The target is a DUF4365 domain-containing protein from Tetragenococcus.

Target sequence: MLTTSIISVQIRKVFYPFIIAKAKDGHYLYLSLTSKERKDSVFWEVMLRISEANLWLPLDKNTYQLLESDWLSV

Starting antibody Fv, numbered sequentially along each chain: VH: QITLKESGPTLVKPTQTLTLTCTFSGFSVSSEELSASWIRQPPGKALEWLASITGGDIKSYNPSLKSRLTVTKDTSKNQVVLTMTNMDPVDTATYYCARFDVLAYDYWGQGTLVTVSS VL: DIQMTQSPSSLSTSVGDRVTITCRASQDISNFLAWYQQKPGKAPKLLIYDATTLQSGVASRFSGSGSGTDFTFTISSLQPEDVATYFCQQSYNLPFTFGQGTKLEIK

Predicted structure:
Amino acid sequence: MLTTSIISVQIRKVFYPFIIAKAKDGHYLYLSLTSKERKDSVFWEVMLRISEANLWLPLDKNTYQLLESDWLSV
Amino acid sequence: QITLKESGPTLVKPTQTLTLTCTFSGFSVSSEELSASWIRQPPGKALEWLASITGGDIKSYNPSLKSRLTVTKDTSKNQVVLTMTNMDPVDTATYYCARFDVLAYDYWGQGTLVTVSS
Amino acid sequence: DIQMTQSPSSLSTSVGDRVTITCRASQDISNFLAWYQQKPGKAPKLLIYDATTLQSGVASRFSGSGSGTDFTFTISSLQPEDVATYFCQQSYNLPFTFGQGTKLEIK
């Protein structure tokens, strides 16, 4: 993935199996989750914490997927 | 202008399979910004969420009905399809499709009453 | 599953009166609560989302308050066109669940 495809989002709602994010321009979108992410209970706990903290995460705008390393650092 | 319209049979017999189609206008069923849901309302009773599907084909089902439900989409027709197996008279309800805009169900179809009777 | 309990189940009051309907969740749902109006033979209409935010195009006499488990829906001055059933709905977790409704009538 090229870095030019990366946008910043905040996690706005988390309700298994869905995660909804908001981009800086104000539009909302569903994240595309990998099978690993969907099945990882730690991932879901971290997403809730990120949402509560209003943190910004990088997202690939073409795949709607989080960059794996960024949610691990929270 | 955004609209949703349910179509399908209004009368089915017990044990039959129900297939309902929701046709969307004014937005795409492939949009990653929205999801579509099927929600039913038995006469005089509360609404019950059945199933949801996103533009990215992520699906979820009400656990109490999961073995009986399948939701799919047909992007060429801009449609979402619900299949519910083994219908019973207790499944008599008005069936709605609705759009979830991240916050709430902002657009609903008019609903279709499905009666399950011998 | 998160149970949504509405009170009262029905209410009959006069034009111009203040109407209050409550919704209680069986667990903390933060502010992930919506209110809908449903007239006979019609689909629900969204009035309020995120517990307190008025949907675009909805009259200002409608309002919502609360967070956590206890939520309140208010019509500041009842109008004849407000005769309907009102539902709360939680969007905190799946399955999404709805209150049983409050049927509002005019005396």

All structures and binding outcomes here were predicted by computer, and none has been measured.

## Variant 1: CDR-H2

Heavy S60Q lengthened a serine that rested against the target's Pro17 and Phe18. The variant scored below the starting design, which remained the incumbent, or best design so far. No reliable pose emerged, but glutamine may have needed more room than this spot offered.

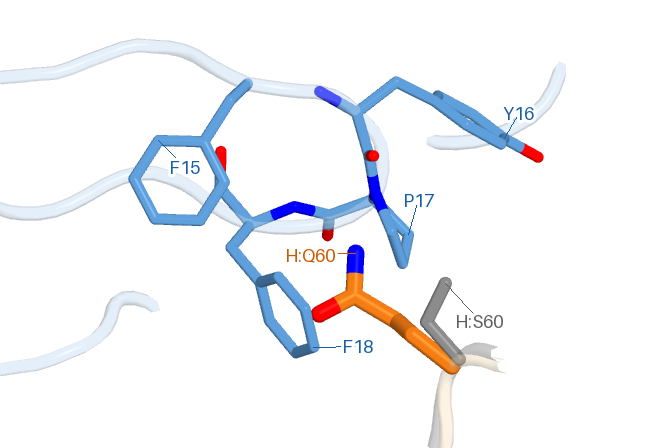
Heavy S60Q overlaid on the incumbent's pose, with the old side chain in gray, the new one in orange and target Phe15, Tyr16, Pro17 and Phe18 in blue. The close-ups each come from a single predicted structure, whose polar contacts are dashed; some don't hold up in repeat predictions, and the text doesn't count them.

## Variant 2: CDR-H1 and H2

Heavy S35R+S52R replaced two serines: Ser35 hydrogen-bonded to target Tyr30, and Ser52 touched target Phe18. The pair scored below the incumbent and could not be placed with confidence. Two long, charged side chains were probably hard to fit against these aromatic rings.

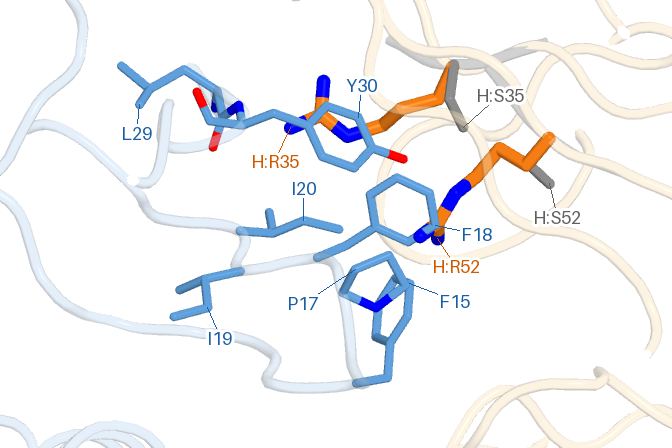
Heavy S35R+S52R overlaid on the incumbent's pose, near target Phe15, Phe18 and Tyr30.

## Variant 3: CDR-H2 and L1

Heavy K59I+S60H came with light F32V. Heavy Ser60 sat against target Pro17 and Phe18, which heavy Lys59 only grazed, while light Phe32 leaned on target Lys13. This combination scored below the incumbent. Its pose was uncertain, leaving crowding at heavy 60 and the missing light-chain ring as possible causes.

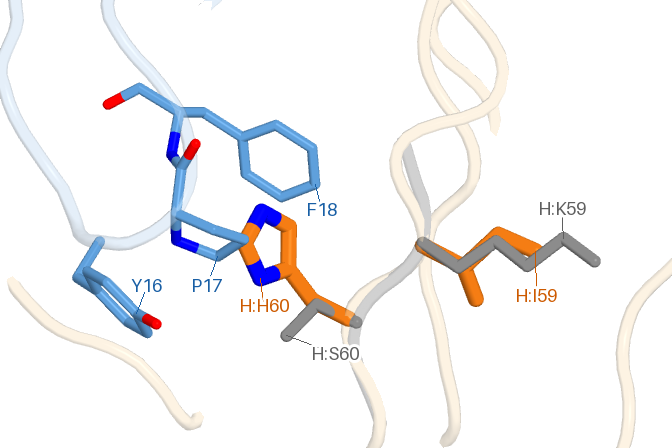
Heavy K59I+S60H overlaid on the incumbent's pose, beside target Tyr16, Pro17 and Phe18.

## Variant 4: CDR-H3 and L3

Heavy L103P changed a leucine that brushed target Lys13 and Tyr28, and light L94D changed one nestled against target Phe15 and Phe18. The result scored below the incumbent, with no dependable pose. Aspartate likely suited the two nonpolar rings poorly, and proline may have bent CDR-H3.

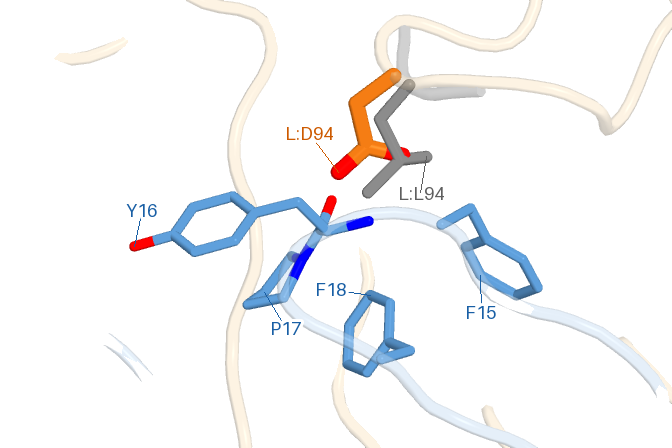
Light L94D overlaid on the incumbent's pose, near target Phe15 and Phe18.

## Variant 5: the three heavy loops

In heavy E33L+S60M+L103S, the outgoing Glu33 lay along target His27, Tyr28 and Leu29. Heavy Ser60 met target Pro17 and Phe18, and heavy Leu103 made only marginal contact. The variant scored below the incumbent. Without a trustworthy pose the cause stayed open, though heavy 60 had again grown larger.

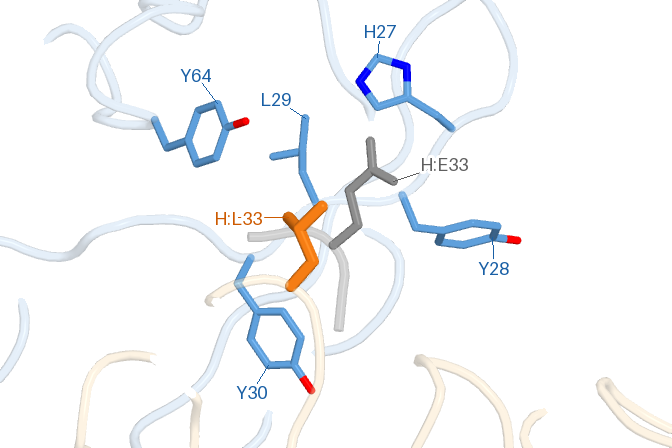
Heavy E33L with target His27, Tyr28, Leu29, Tyr30 and Tyr64.

## Variant 6: CDR-H1

Heavy S35L removed the hydroxyl that hydrogen-bonded to target Tyr30. This variant scored far above the incumbent and took its place.

The leucine still touched target Tyr30 and also reached Phe15 and Phe18, all three on strands. Elsewhere, heavy Glu32 gained contact with target Leu29, and heavy Val102 lost a backbone hydrogen bond to target Lys13. A nonpolar side chain apparently suited this aromatic cluster well enough to outweigh both lost bonds.

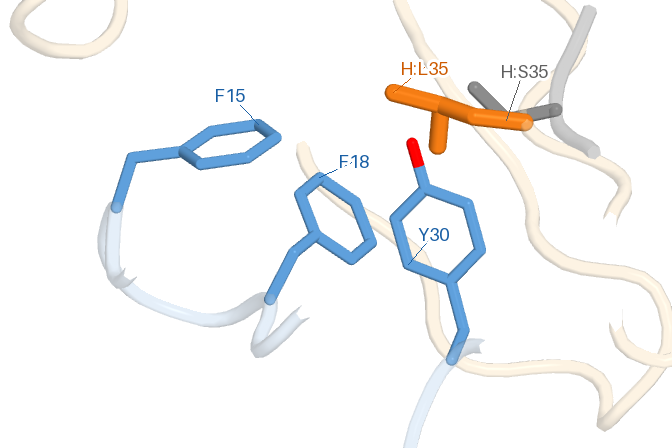
Heavy S35L among target Phe15, Phe18 and Tyr30.

## Variant 7: CDR-H1, H2 and L3

Heavy E32F+S60Y was combined with light L94M. Heavy Glu32 touched target Leu29 and Tyr64 and shared a backbone-to-backbone hydrogen bond with Tyr30. Heavy Ser60 and light Leu94 both met target Phe18. The variant scored far below the new incumbent.

The pose shifted. Heavy Phe32 made only glancing contacts, heavy Tyr60 reached target Phe15 and bonded to the Tyr16 backbone, and light Met94 retained only target Phe15. Heavy Leu35 and Thr54 both lost target Tyr30, suggesting that the added rings had pushed the antibody out of position.

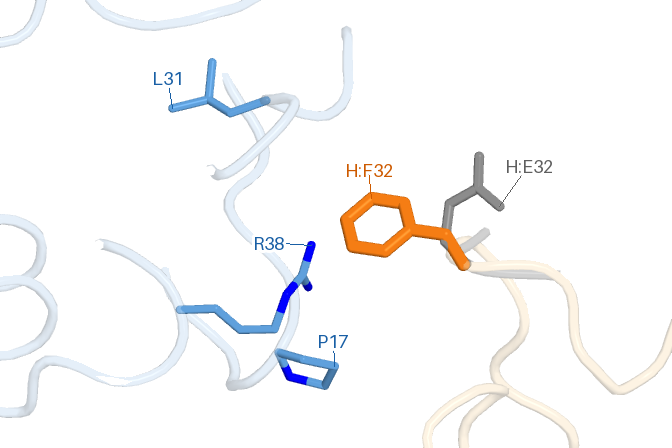
Heavy E32F near target Pro17, Leu31 and Arg38, with the incumbent overlaid on the new pose.

## Variant 8: CDR-H1 and H2

Heavy E32P+G56S+S60G altered the glutamate whose backbone paired with target Tyr30, a glycine with no consistent contact, and the serine beside target Pro17 and Phe18. It scored above the incumbent, and all three substitutions were carried forward.

Heavy Pro32 kept the backbone bond and the contact with target Tyr64. Heavy Ser56 reached target Ser32, while heavy Gly60 hardly touched the target. Proline may have steadied its loop and glycine may have eased a tight fit, but no substitution could be credited alone.

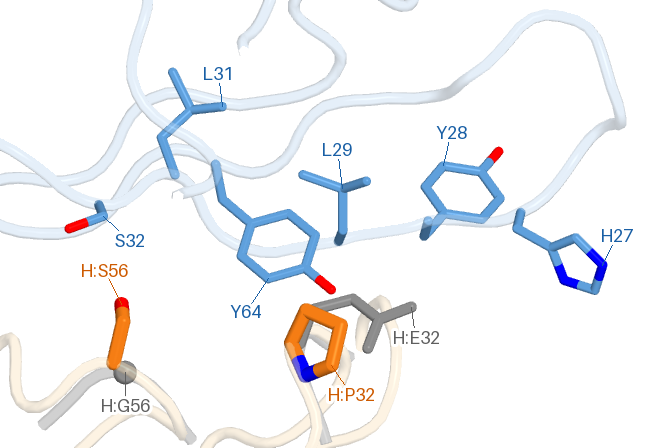
Heavy E32P+G56S with target Leu29, Leu31, Ser32 and Tyr64.

## Variant 9: CDR-H1 and H2

Heavy P32K+L35D+G60P replaced the proline against target Tyr64, the leucine in the aromatic cluster and the glycine near target Pro17. Scoring far below the incumbent, it yielded no credible pose. Burying aspartate's charge among the rings was a likely cost, though the other substitutions could have contributed.

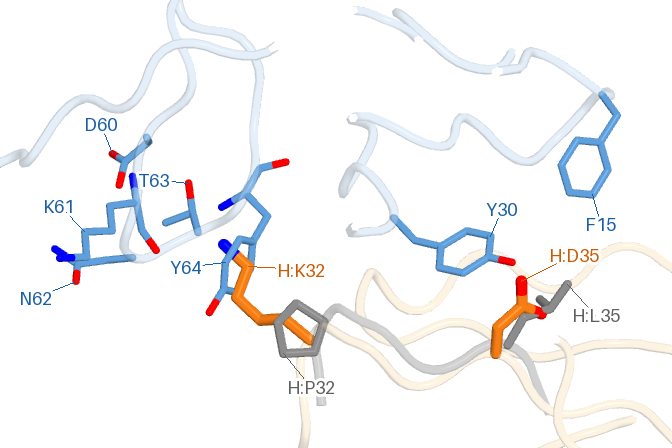
Heavy P32K+L35D overlaid on the incumbent's pose, near target Phe15, Tyr30 and Tyr64.

## Variant 10: CDR-H1 and H3

Heavy L34F+L35A+F100L shortened the leucine in the aromatic cluster and changed two residues that skimmed target Tyr30. It scored about level with the incumbent and was not kept.

Heavy Ala35 touched only target Tyr30, and heavy Phe34 stayed peripheral. Heavy Leu100 and Val102 gained backbone hydrogen bonds to that tyrosine, while light Ser91 lost its bond to target Lys13. The new contacts may have offset the lost packing, or being nonpolar may have mattered more than size at heavy 35.

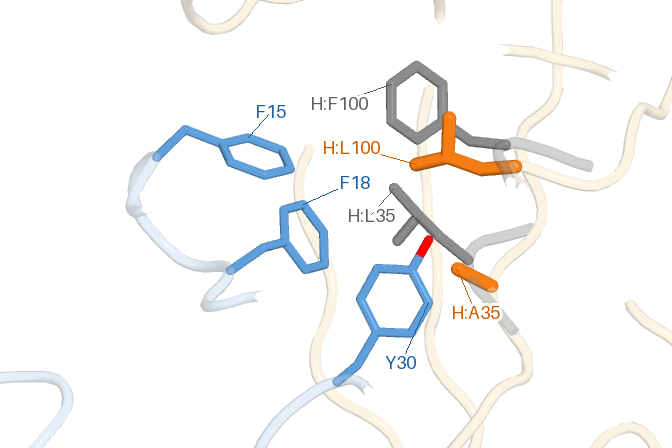
Heavy L35A+F100L with target Phe15, Phe18 and Tyr30.

## Variant 11: CDR-H2 and L3

Heavy S56R+G60D was joined by light S91G. Heavy Ser56 touched target Ser32, heavy Gly60 grazed target Pro17 and Phe18, and light Ser91 had a backbone hydrogen bond with target Lys13. The set scored far below the incumbent. No pose was convincing, perhaps because CDR-H2 could not accommodate larger, charged residues.

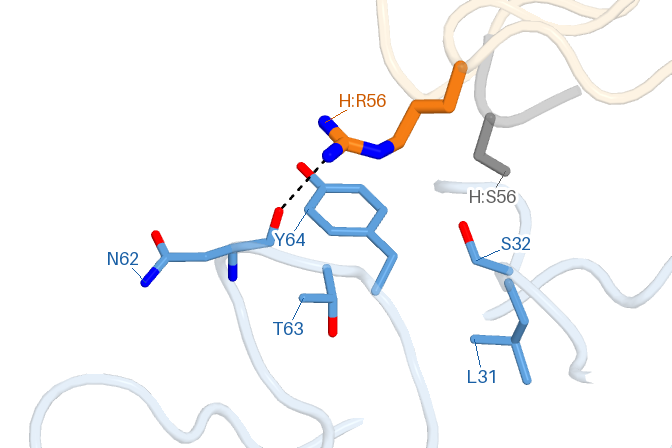
Heavy S56R near target Leu31, Ser32 and Tyr64.

## Variant 12: CDR-H1 and H3

Heavy E33A+D101S removed two acids: Glu33, by now only skirting target His27 through Tyr30, and Asp101, which had no stable contact. The score was essentially unchanged, so the incumbent stayed. Both new residues made faint contact, and light Asp50 gained a salt bridge to target Arg12. Neither heavy-chain acid appeared essential.

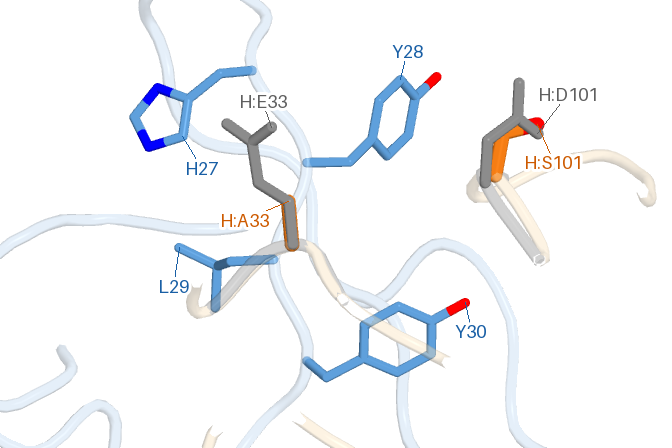
Heavy E33A+D101S beside target His27, Tyr28, Leu29 and Tyr30.

## Variant 13: CDR-H3

Heavy F100Y added a hydroxyl to a ring that just reached target Tyr30. It scored on a par with the incumbent and was set aside. The new tyrosine hydrogen-bonded to target Lys13, but that bond may only have repaid the cost of taking both groups away from water.

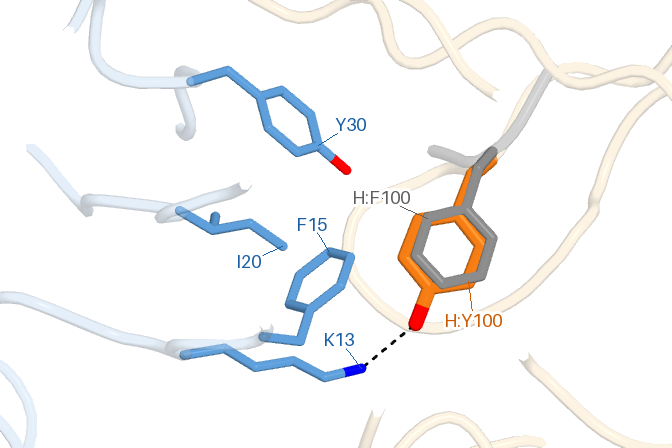
Heavy F100Y with target Lys13, Phe15, Ile20 and Tyr30.

## Variant 14: CDR-H3

Heavy F100L, this time alone, replaced the same ring at the edge of target Tyr30. The variant scored about the same as the incumbent, which was retained.

Heavy Leu100 formed a backbone hydrogen bond with target Tyr30, and heavy Leu103 settled against target Lys13 and Phe15. Meanwhile, heavy Leu35 lost target Phe15 and light Ser91 lost its bond to target Lys13. The gains and losses seemed to cancel.

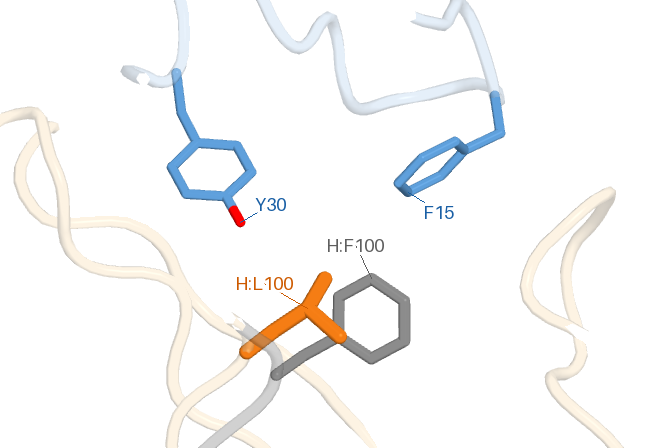
Heavy F100L with target Phe15 and Tyr30.

## Variant 15: CDR-H1 and L3

Heavy E33R and light S91R introduced two arginines. Heavy Glu33 lay loosely along target His27 through Tyr30, and light Ser91 had its backbone bond with target Lys13. The pair scored above the incumbent and replaced it.

Both arginines made only slight contact, and the hydrogen bond at light 91 was gone, so the contacts did not explain the gain. The more positive overall charge might have played a part.

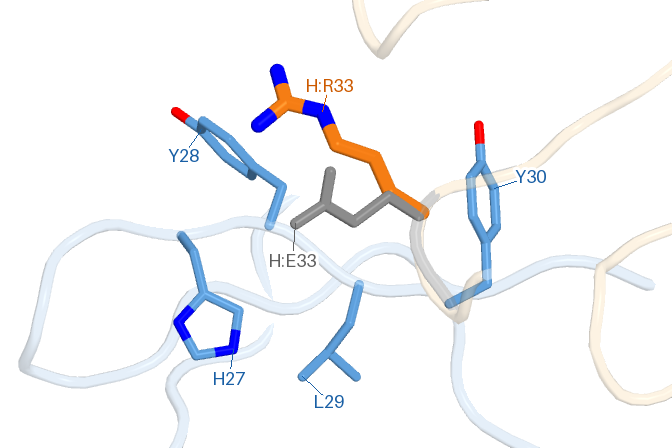
Heavy E33R alongside target His27, Tyr28, Leu29 and Tyr30.

## Variant 16: CDR-H1 and H2

Heavy L35S+T54Y+G60S restored two starting serines and enlarged a threonine that touched target Phe18 and Tyr30. Heavy Leu35 had spanned the aromatic cluster, and heavy Gly60 lay near target Pro17. This variant scored far below the incumbent and had no reliable pose. Losing the leucine probably hurt, given its earlier effect alone, and the tyrosine may have added crowding.

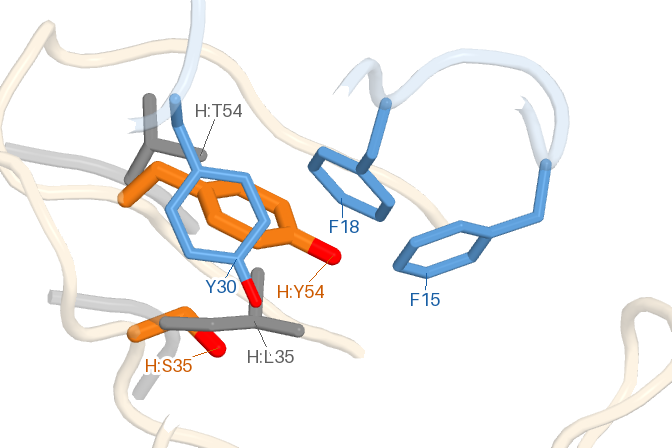
Heavy L35S+T54Y overlaid on the incumbent's pose, with target Phe15, Phe18 and Tyr30.

## Variant 17: CDR-H2

Heavy S52L+G60I enlarged a serine resting on target Phe18 and a glycine brushing target Pro17 and Phe18. The score fell far below the incumbent's, and the pose was unresolved. Although both new side chains were nonpolar, there was probably too little space for them.

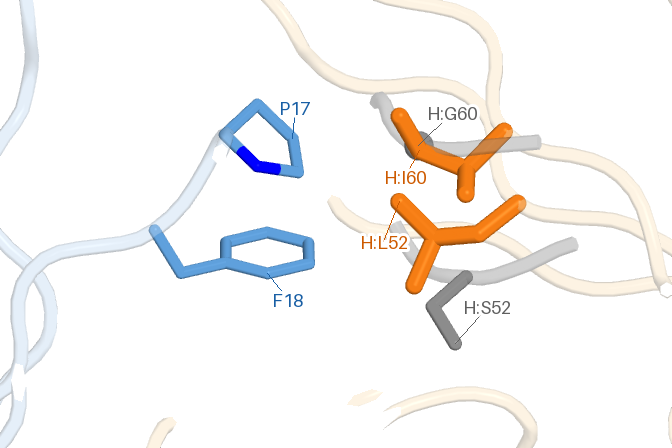
Heavy S52L+G60I next to target Pro17 and Phe18.

## Variant 18: CDR-H1 and L3

Heavy L35E was paired with light F96L. Both original residues touched target Phe15, and the leucine also met target Phe18 and Tyr30. The variant scored far below the incumbent.

Heavy Glu35 hydrogen-bonded to target Tyr30 but lost both phenylalanines, while light Leu96 and Arg91 contacted target Phe15. A charge in the aromatic cluster was the likeliest problem, though the smaller residue at light 96 could have shared the blame.

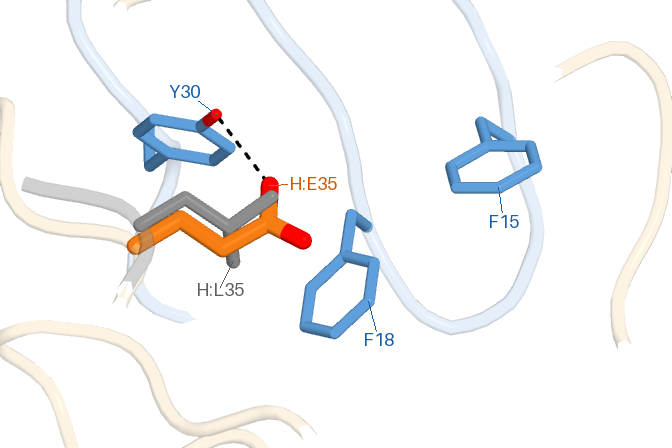
Heavy L35E among target Phe15, Phe18 and Tyr30.

## What the predictions favor

Variant 15 was the overall best, carrying heavy E32P+E33R+S35L+G56S+S60G and light S91R. It scored far above the start, and its interface was predicted with confidence.

Final sequence: VH: QITLKESGPTLVKPTQTLTLTCTFSGFSVSSPRLLASWIRQPPGKALEWLASITGSDIKGYNPSLKSRLTVTKDTSKNQVVLTMTNMDPVDTATYYCARFDVLAYDYWGQGTLVTVSS VL: DIQMTQSPSSLSTSVGDRVTITCRASQDISNFLAWYQQKPGKAPKLLIYDATTLQSGVASRFSGSGSGTDFTFTISSLQPEDVATYFCQQRYNLPFTFGQGTKLEIK

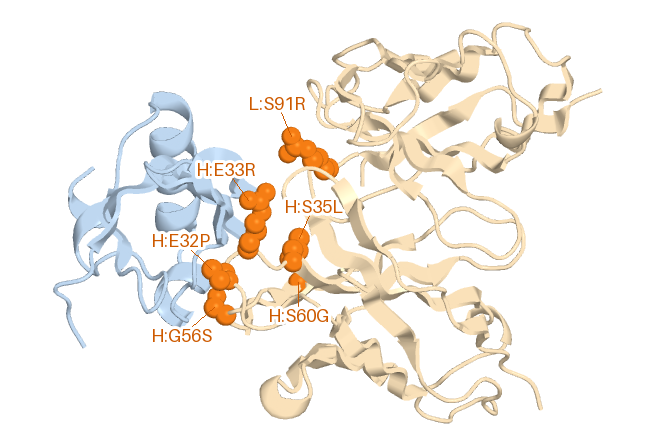
The whole final complex, with the target in pale blue, the antibody in pale orange and side chains that differ from the start as orange spheres.

The predictions chiefly favor nonpolar cover for the target's Phe15, Phe18 and Tyr30. Leucine at heavy 35 reached all three and was the only substitution to bring a large gain alone, although alanine was tolerated in one combination. Light Leu94 and Phe96 added to that cover. Nearby, heavy Val102 met target Ile20 and Tyr28, while target Lys13 lay against light Phe32 and shared a backbone hydrogen bond with light Tyr92.

In CDR-H2 they favor small residues at heavy Ser52, Thr54, Ser56 and Gly60, with heavy Ile58 spanning target Pro17, Phe18, Ser32 and Leu33. At heavy 32 they favor a residue that preserves the backbone bond to target Tyr30, as proline did. Arginines at heavy 33 and light 91 helped as a pair for unclear reasons, and heavy 100 accepted phenylalanine, tyrosine or leucine.

They argue against charge at heavy 35 or light 94 and against bulk at heavy 52, 54 or 60, though most of that evidence came from combined substitutions. On this surface, they favor a snug nonpolar fit over an extra hydrogen bond.